Scientist: The target is a putative NrdI-like protein from bacteria, with this sequence: MQYIQVYYISLSGNTTDFLKRVNQYICANYGMELNIVNIKDKVKDGESIYFQATEPYFSFLPAYLEGGNGLDTGFTEILTTPLKEFIAYKENRKLCLGVVGSGNRNFNKQFCLTAYQYADTFGFPVIDEFELRGTNEDVGRIGDKMVAMINDREGVK

The starting design is a 66-residue minibinder: QRLLTAEDVLEYLKEEFGFEPEQYDPEATSPAEIAAIRAAVEALLASDRVNEEARRLLRFIRRNLQ

Colleague: All structures here are computed, and each effect on binding is a model's judgment of the predicted interface, not a measurement.

Scientist: The first mutant is E20D+F60Y. Binder loop residue E20 has no lasting contact, while F60, in helix 3, lies against target Y64, L65, I78, F107 and N108. What happens?

Colleague: It ranks higher and becomes the running best, so both substitutions carry forward. D20 hydrogen-bonds to target S12 and N14, while Y60 keeps most of the ring's contacts and adds a hydrogen bond to target N108. The added polar contacts may explain the gain, though the two contributions cannot be separated here.

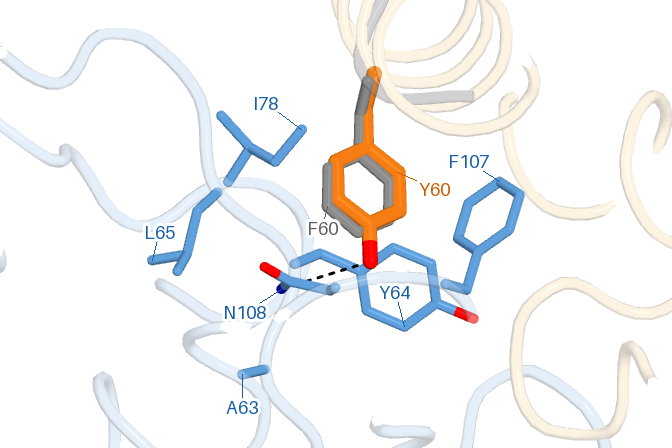
F60Y is shown with target Y64, L65, F107 and N108, with the old side chain gray, the new one orange and target residues blue. The close-ups each come from a single predicted structure, whose polar contacts are dashed; a bond that most other predictions lack is treated as absent in the text.

Scientist: What about L10R+E22Y? Binder L10, in helix 1, touches target L11. Binder loop residue E22 hydrogen-bonds to target N14 and Y64 and rests against P62 and Y64.

Colleague: The predicted effect is strongly negative. The binder cannot be placed reliably, so its new contacts are unknown. A charge beside a leucine or a bulky ring replacing the carboxylate could each be responsible.

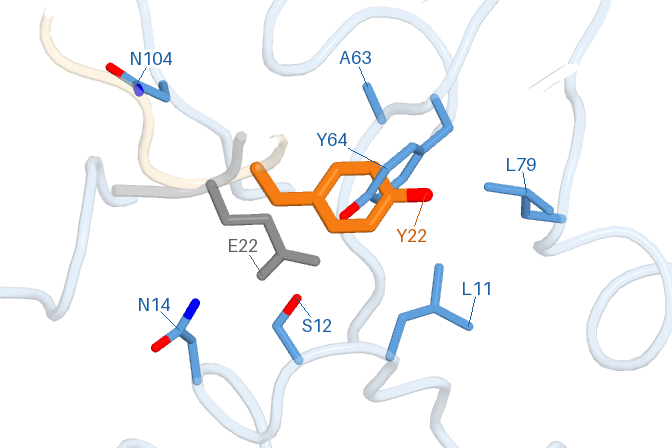
E22Y is laid onto the earlier design's pose, near target S12, N14 and Y64.

Scientist: E22R+D25H replaces that same hydrogen-bonding glutamate, along with binder loop residue D25, which grazes target N106. How does it compare?

Colleague: It ranks far below the running best, with no dependable binding geometry. Arginine probably suits a site that accommodates a carboxylate poorly, although H25 may contribute.

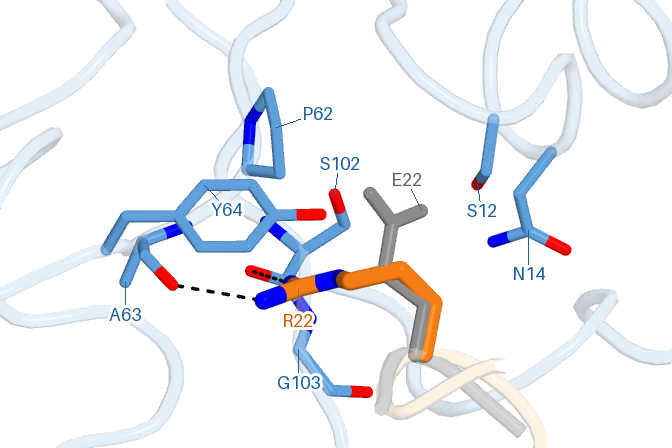
E22R is shown with target N14, P62 and Y64.

Scientist: And Y24N+R56N? In the binder's loop, Y24 contacts target F107 and makes a backbone hydrogen bond to N104. In helix 3, R56 forms a salt bridge with target E66 and touches I78.

Colleague: This one ranks lower. N24 keeps the backbone bond but loses target F107, while N56 loses the salt bridge and only brushes I78. Binder R63 shifts its hydrogen bond from the backbone of target G67 to that of L65. Both asparagines may simply be too short for these contacts.

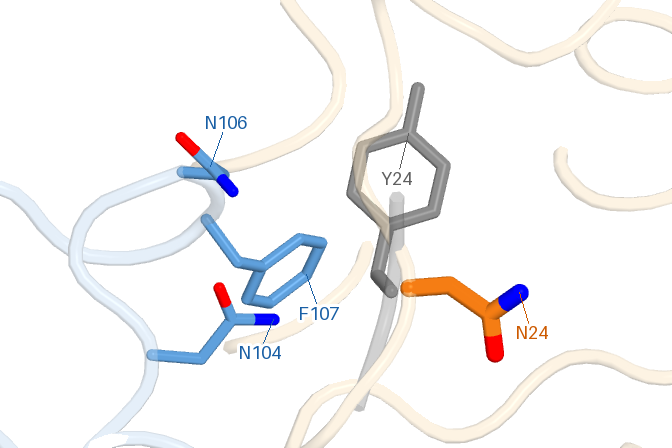
Y24N is shown beside target N104, N106 and F107.

Scientist: What does Y60D do? That binder tyrosine sits among target Y64, L65, F107 and N108, hydrogen-bonding to N108.

Colleague: It is predicted to destabilize the complex greatly, and no trustworthy arrangement emerges. This largely hydrophobic patch likely needs a ring to cover it, and burying a small, charged aspartate there would be costly.

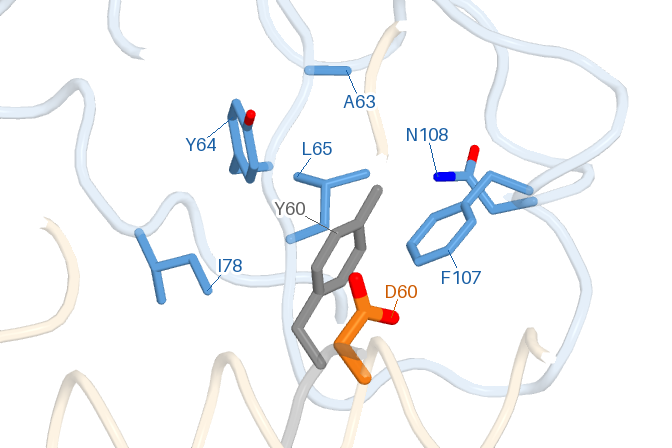
Y60D is shown among target Y64, L65, I78 and F107.

Scientist: Next is P21Q. This binder loop proline touches target F107, and its backbone hydrogen-bonds to N104.

Colleague: The mutant ranks worse. Q21 keeps both interactions and adds packing and a hydrogen bond with target Y64, so the contacts do not explain the drop. Perhaps proline's rigidity holds the loop in shape.

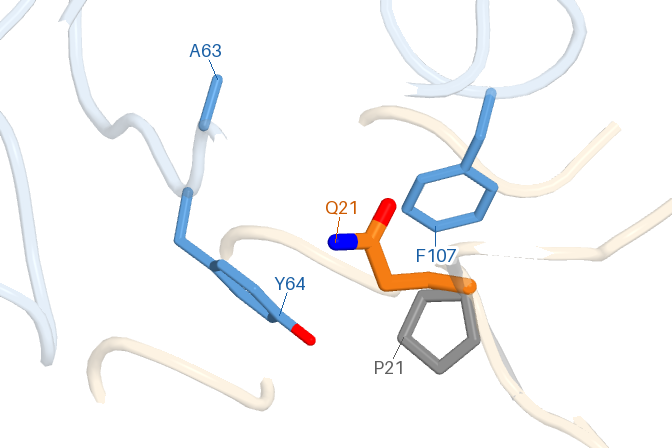
P21Q is shown with target A63, Y64 and F107.

Scientist: How about N64P, where the binder's helix 3 asparagine leans on target F107?

Colleague: The predicted effect is negative. P64 still touches F107, and binder Y60 gains a hydrogen bond to the backbone of target A63, but binder F19, I61 and L65 all lose F107. Proline, which lacks a backbone NH, plausibly distorts the helix end and loosens that cluster.

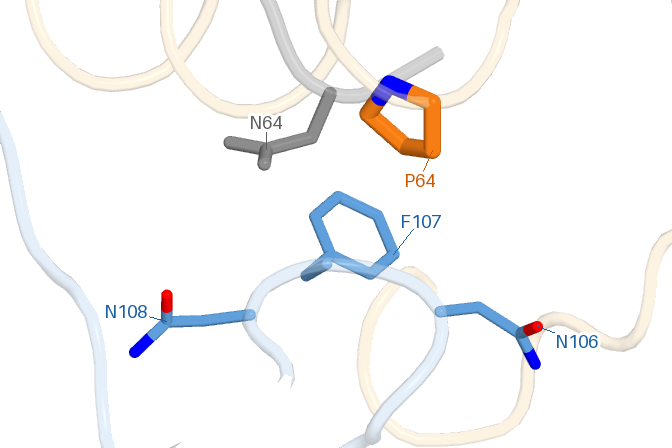
N64P is shown near target N106, F107 and N108.

Scientist: In A6F+L57V, binder A6 in helix 1 starts out against target L79, and L57 in helix 3 against target Y64 and L79. What is the result?

Colleague: It ranks much lower. F6 reaches target L11 as well as L79, and V57 keeps the leucine's partners. Binder E22 and Y60 gain contacts, but binder E53 loses its salt bridge to target K40. The added bulk, or a shorter valine less suited to helices, may shift how the binder sits.

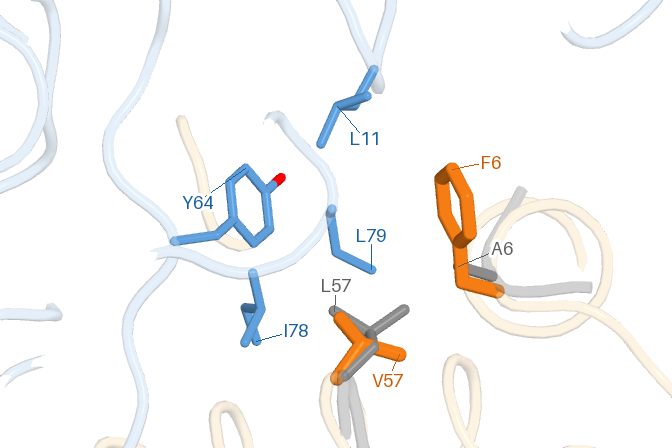
L57V and A6F are shown with target L11, Y64, I78 and L79.

Scientist: What of K14R? This lysine in binder helix 1 hydrogen-bonds to the backbone of target S12.

Colleague: The ranking is essentially unchanged, and the running best keeps lysine. R14 only skims S12, which suggests that the hydrogen bond contributes little.

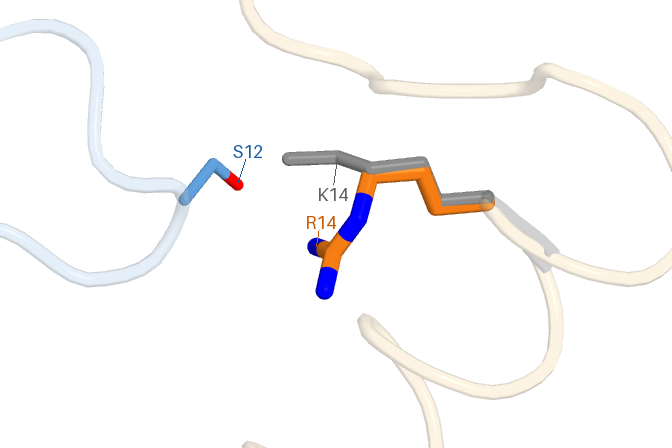
K14R is shown beside target S12.

Scientist: E22D+N64E changes the binder glutamate bonded to target N14 and Y64, plus the binder asparagine against target F107. How does it fare?

Colleague: It ranks far worse, and its placement is too uncertain to read contacts from. Aspartate keeps the charge but may fall short of its partners, while E64 could put an unwelcome charge beside an aromatic ring.

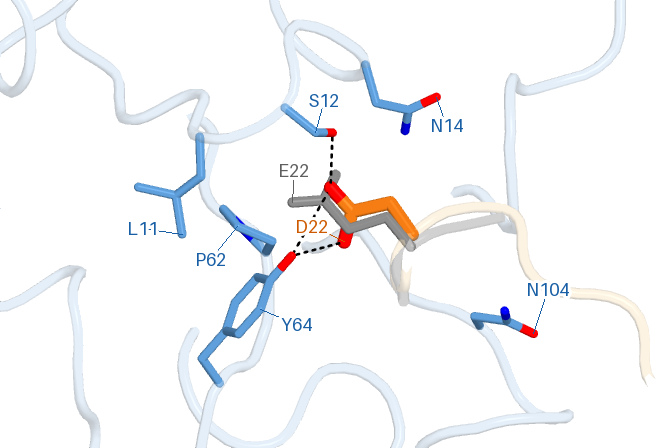
E22D is shown with target S12, N14, P62 and Y64.

Scientist: And E7H+E22P? Binder E7, in helix 1, makes a salt bridge with target K40, and E22 has its bonds to target N14 and Y64.

Colleague: A large destabilization is predicted, with no clear docking position. Both carboxylates are gone, and proline may also bend the loop, so the cause cannot be pinned on one substitution.

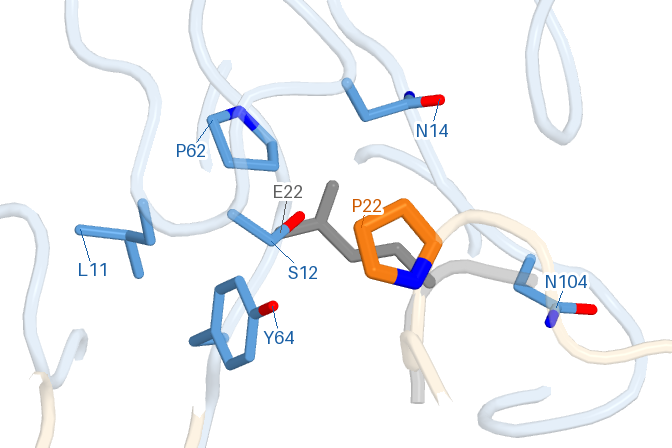
E22P is shown near target N14, P62 and Y64.

Scientist: F19K+D25S alters two binder loop residues: F19, which contacts target F107, and D25, at the edge of target N106. What follows?

Colleague: The mutant ranks far lower, and the model finds no convincing fit. Replacing an aromatic neighbor of F107 with a charge is a plausible cause, but S25 cannot be excluded.

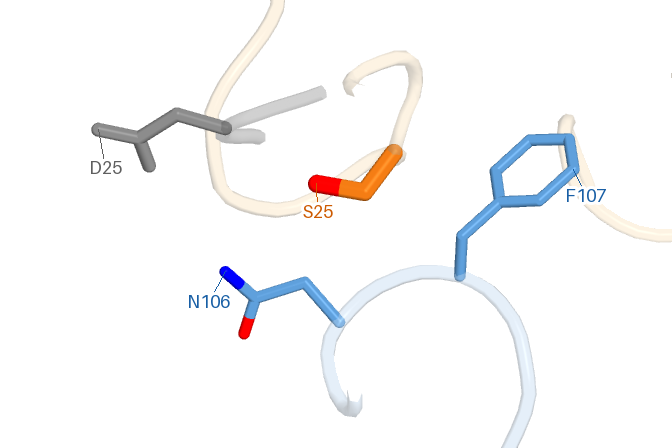
D25S is laid onto the earlier design's pose, beside target N106 and F107.

Scientist: What about E22L+Y24A? Binder E22 bonds to target N14 and Y64, while binder Y24 meets target F107 and N104.

Colleague: Here the predicted effect is large and negative. L22 touches target N14, P62 and Y64 without hydrogen bonds. A24 retains the backbone bond to N104 but loses F107. Binder D25 and P26 settle against target N106 and F107 respectively, apparently too little to replace the lost bonds and ring.

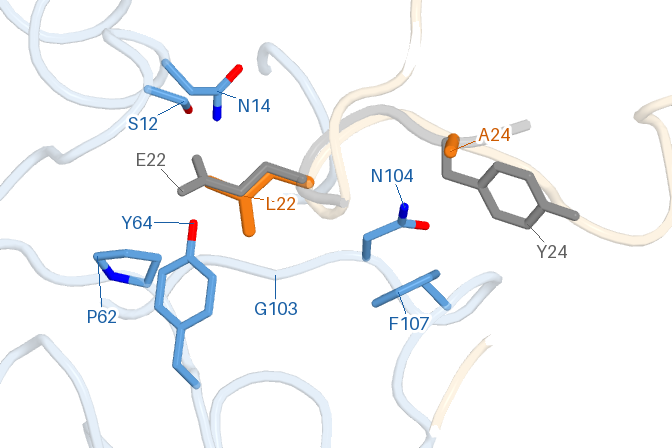
E22L and Y24A are shown with target N14, Y64, N104 and F107.

Scientist: How does D20T do, given that this binder loop aspartate hydrogen-bonds to target S12 and N14?

Colleague: It ranks lower. T20 touches S12 but makes neither bond. Binder E22 gains packing with target N14, and Y60 a bond to the backbone of target A63, seemingly without compensating. This suggests that the aspartate's bonds matter in their own right.

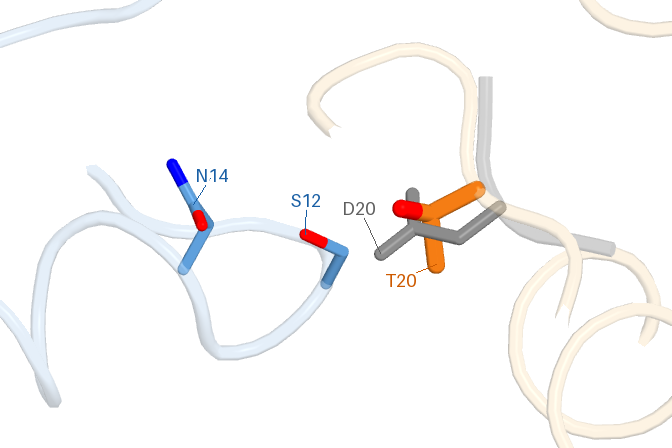
D20T is shown with target S12 and N14.

Scientist: Consider K14H+N64F. Binder K14 bonds to the backbone of target S12, and binder N64 lies against target F107.

Colleague: That pair ranks much worse. H14 has no persistent contact, and F64 touches target F107 and N108, while binder F19 and L65 lose F107. Since K14R gives up the S12 bond without evident cost, crowding by the new ring seems the likelier cause.

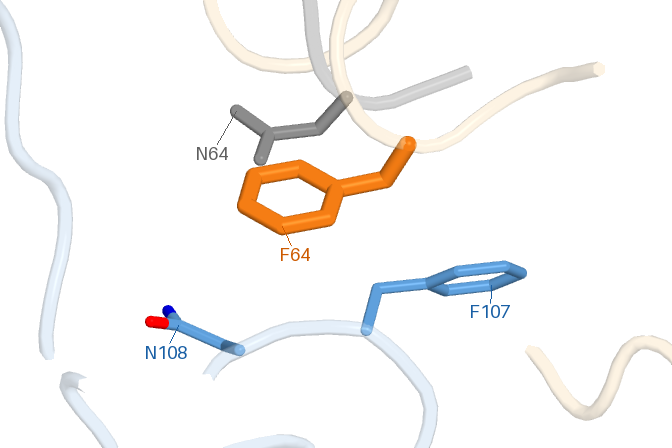
N64F is shown beside target F107 and N108.

Scientist: And L57M, at the binder's helix 3 leucine that touches target Y64 and L79?

Colleague: It is predicted to destabilize the complex. M57 keeps both partners, while binder Q23 loses contact with target R133. The local contacts offer no clear explanation, though leucine may fit better than the more flexible methionine.

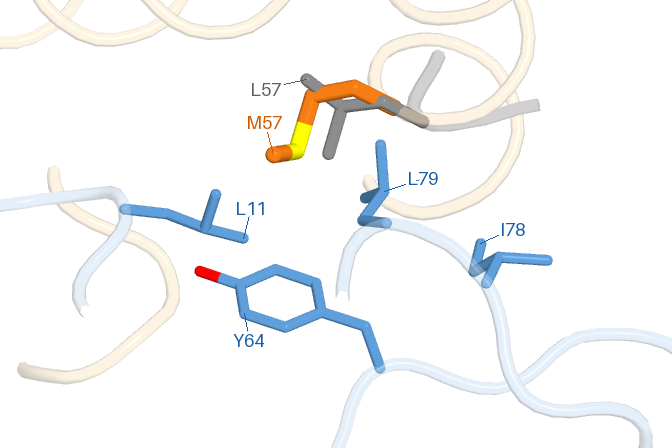
L57M is shown among target L11, Y64, I78 and L79.

Scientist: What happens with K14F, again replacing the binder lysine bonded to target S12?

Colleague: It ranks about level with the running best and is not carried forward. F14 finds no stable partner, and binder E22 gains packing with target N14. Again, the lysine's bond looks dispensable.

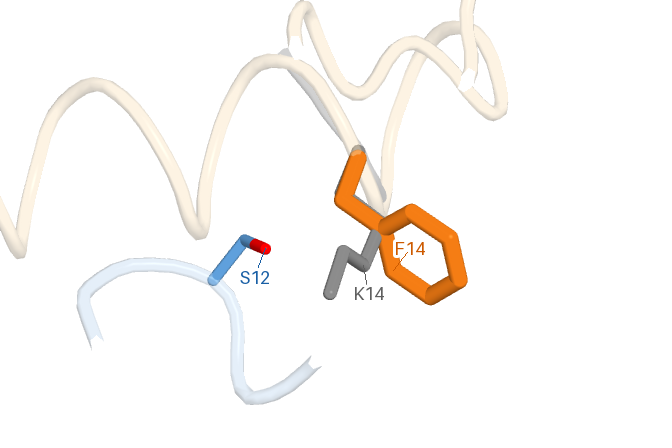
K14F is shown near target S12.

Scientist: How about E22Q alone? The binder glutamate bonds to target N14 and Y64 and also touches P62.

Colleague: It ranks far lower. Q22 still lies against target P62 and Y64, but trades both hydrogen bonds for one to the backbone of target A63. Glutamine is nearly the same size, so the carboxylate itself appears important, consistent with every other mutant at this position.

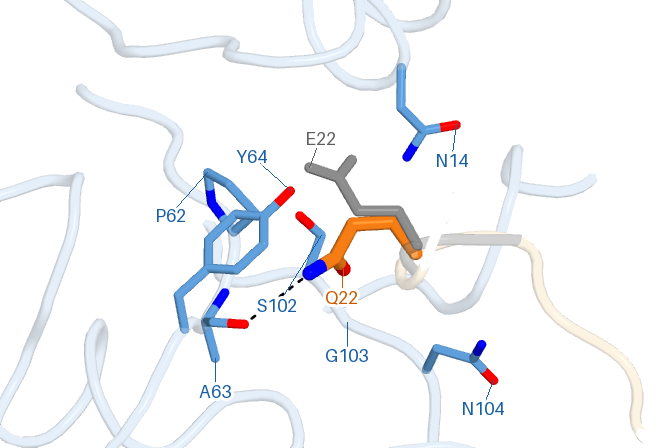
E22Q is shown with target N14, P62, A63 and Y64.

Scientist: And Q23L? This binder loop glutamine rests against target N14, L132 and R133.

Colleague: The predicted effect is positive, making this the new running best. L23 touches the same residues, so the gain does not come from new partners. Leucine probably makes a better nonpolar match for target L132 and the aliphatic stretch of R133.

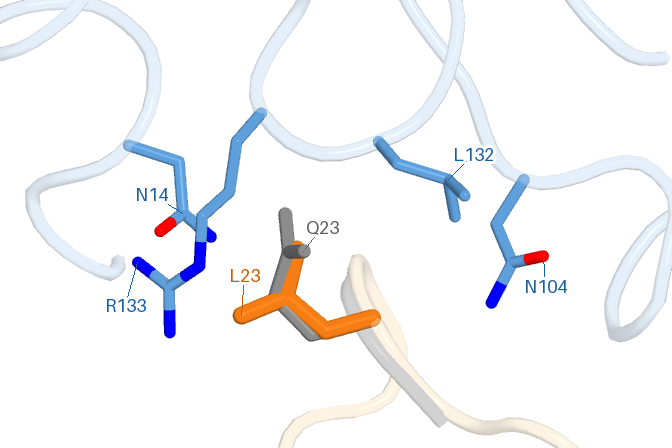
Q23L is shown with target N14, L132 and R133.

Scientist: Which design is best overall?

Colleague: The one carrying E20D+Q23L+F60Y, which ranks far above the start and has a confidently predicted interface: QRLLTAEDVLEYLKEEFGFDPELYDPEATSPAEIAAIRAAVEALLASDRVNEEARRLLRYIRRNLQ

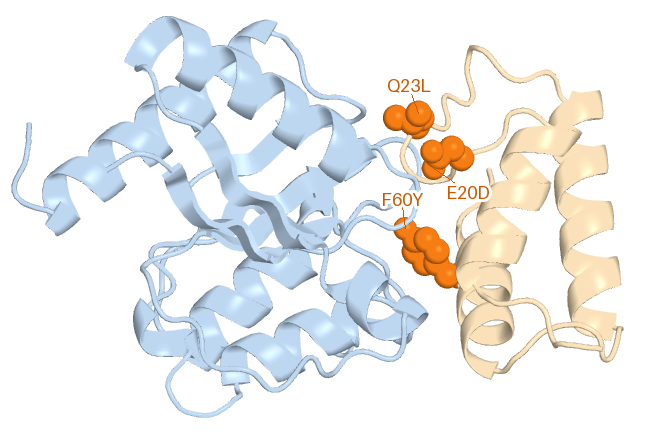
The final complex is shown with the target pale blue, the binder pale orange and the side chains changed by E20D+Q23L+F60Y as orange spheres.

Scientist: So what does this target want from a binder?

Colleague: In the binder's loop, the predictions favor aspartate at 20 for target S12 and N14, proline at 21, leucine at 23 beside target L132 and R133, and especially glutamate at 22 for target N14 and Y64.

They also favor an aromatic residue at binder position 60, against target Y64, L65 and F107. Its hydrogen bond to N108 is absent from the final model, so the ring may matter more than the hydroxyl. Binder F19, P21, Y24, I61, N64 and L65 complete the enclosure of target F107, and leucine is preferred at 57, against target Y64 and L79. Salt bridges join binder E7 and E53 to target K40, and binder R56 to target E66, although no mutant isolates their value. Binder position 14 appears tolerant.

The predictions argue against replacing binder E22, putting aspartate at 60, or disturbing the cluster around target F107, whether by removing its aromatic neighbors or by placing proline, and probably a bulky ring, at binder position 64.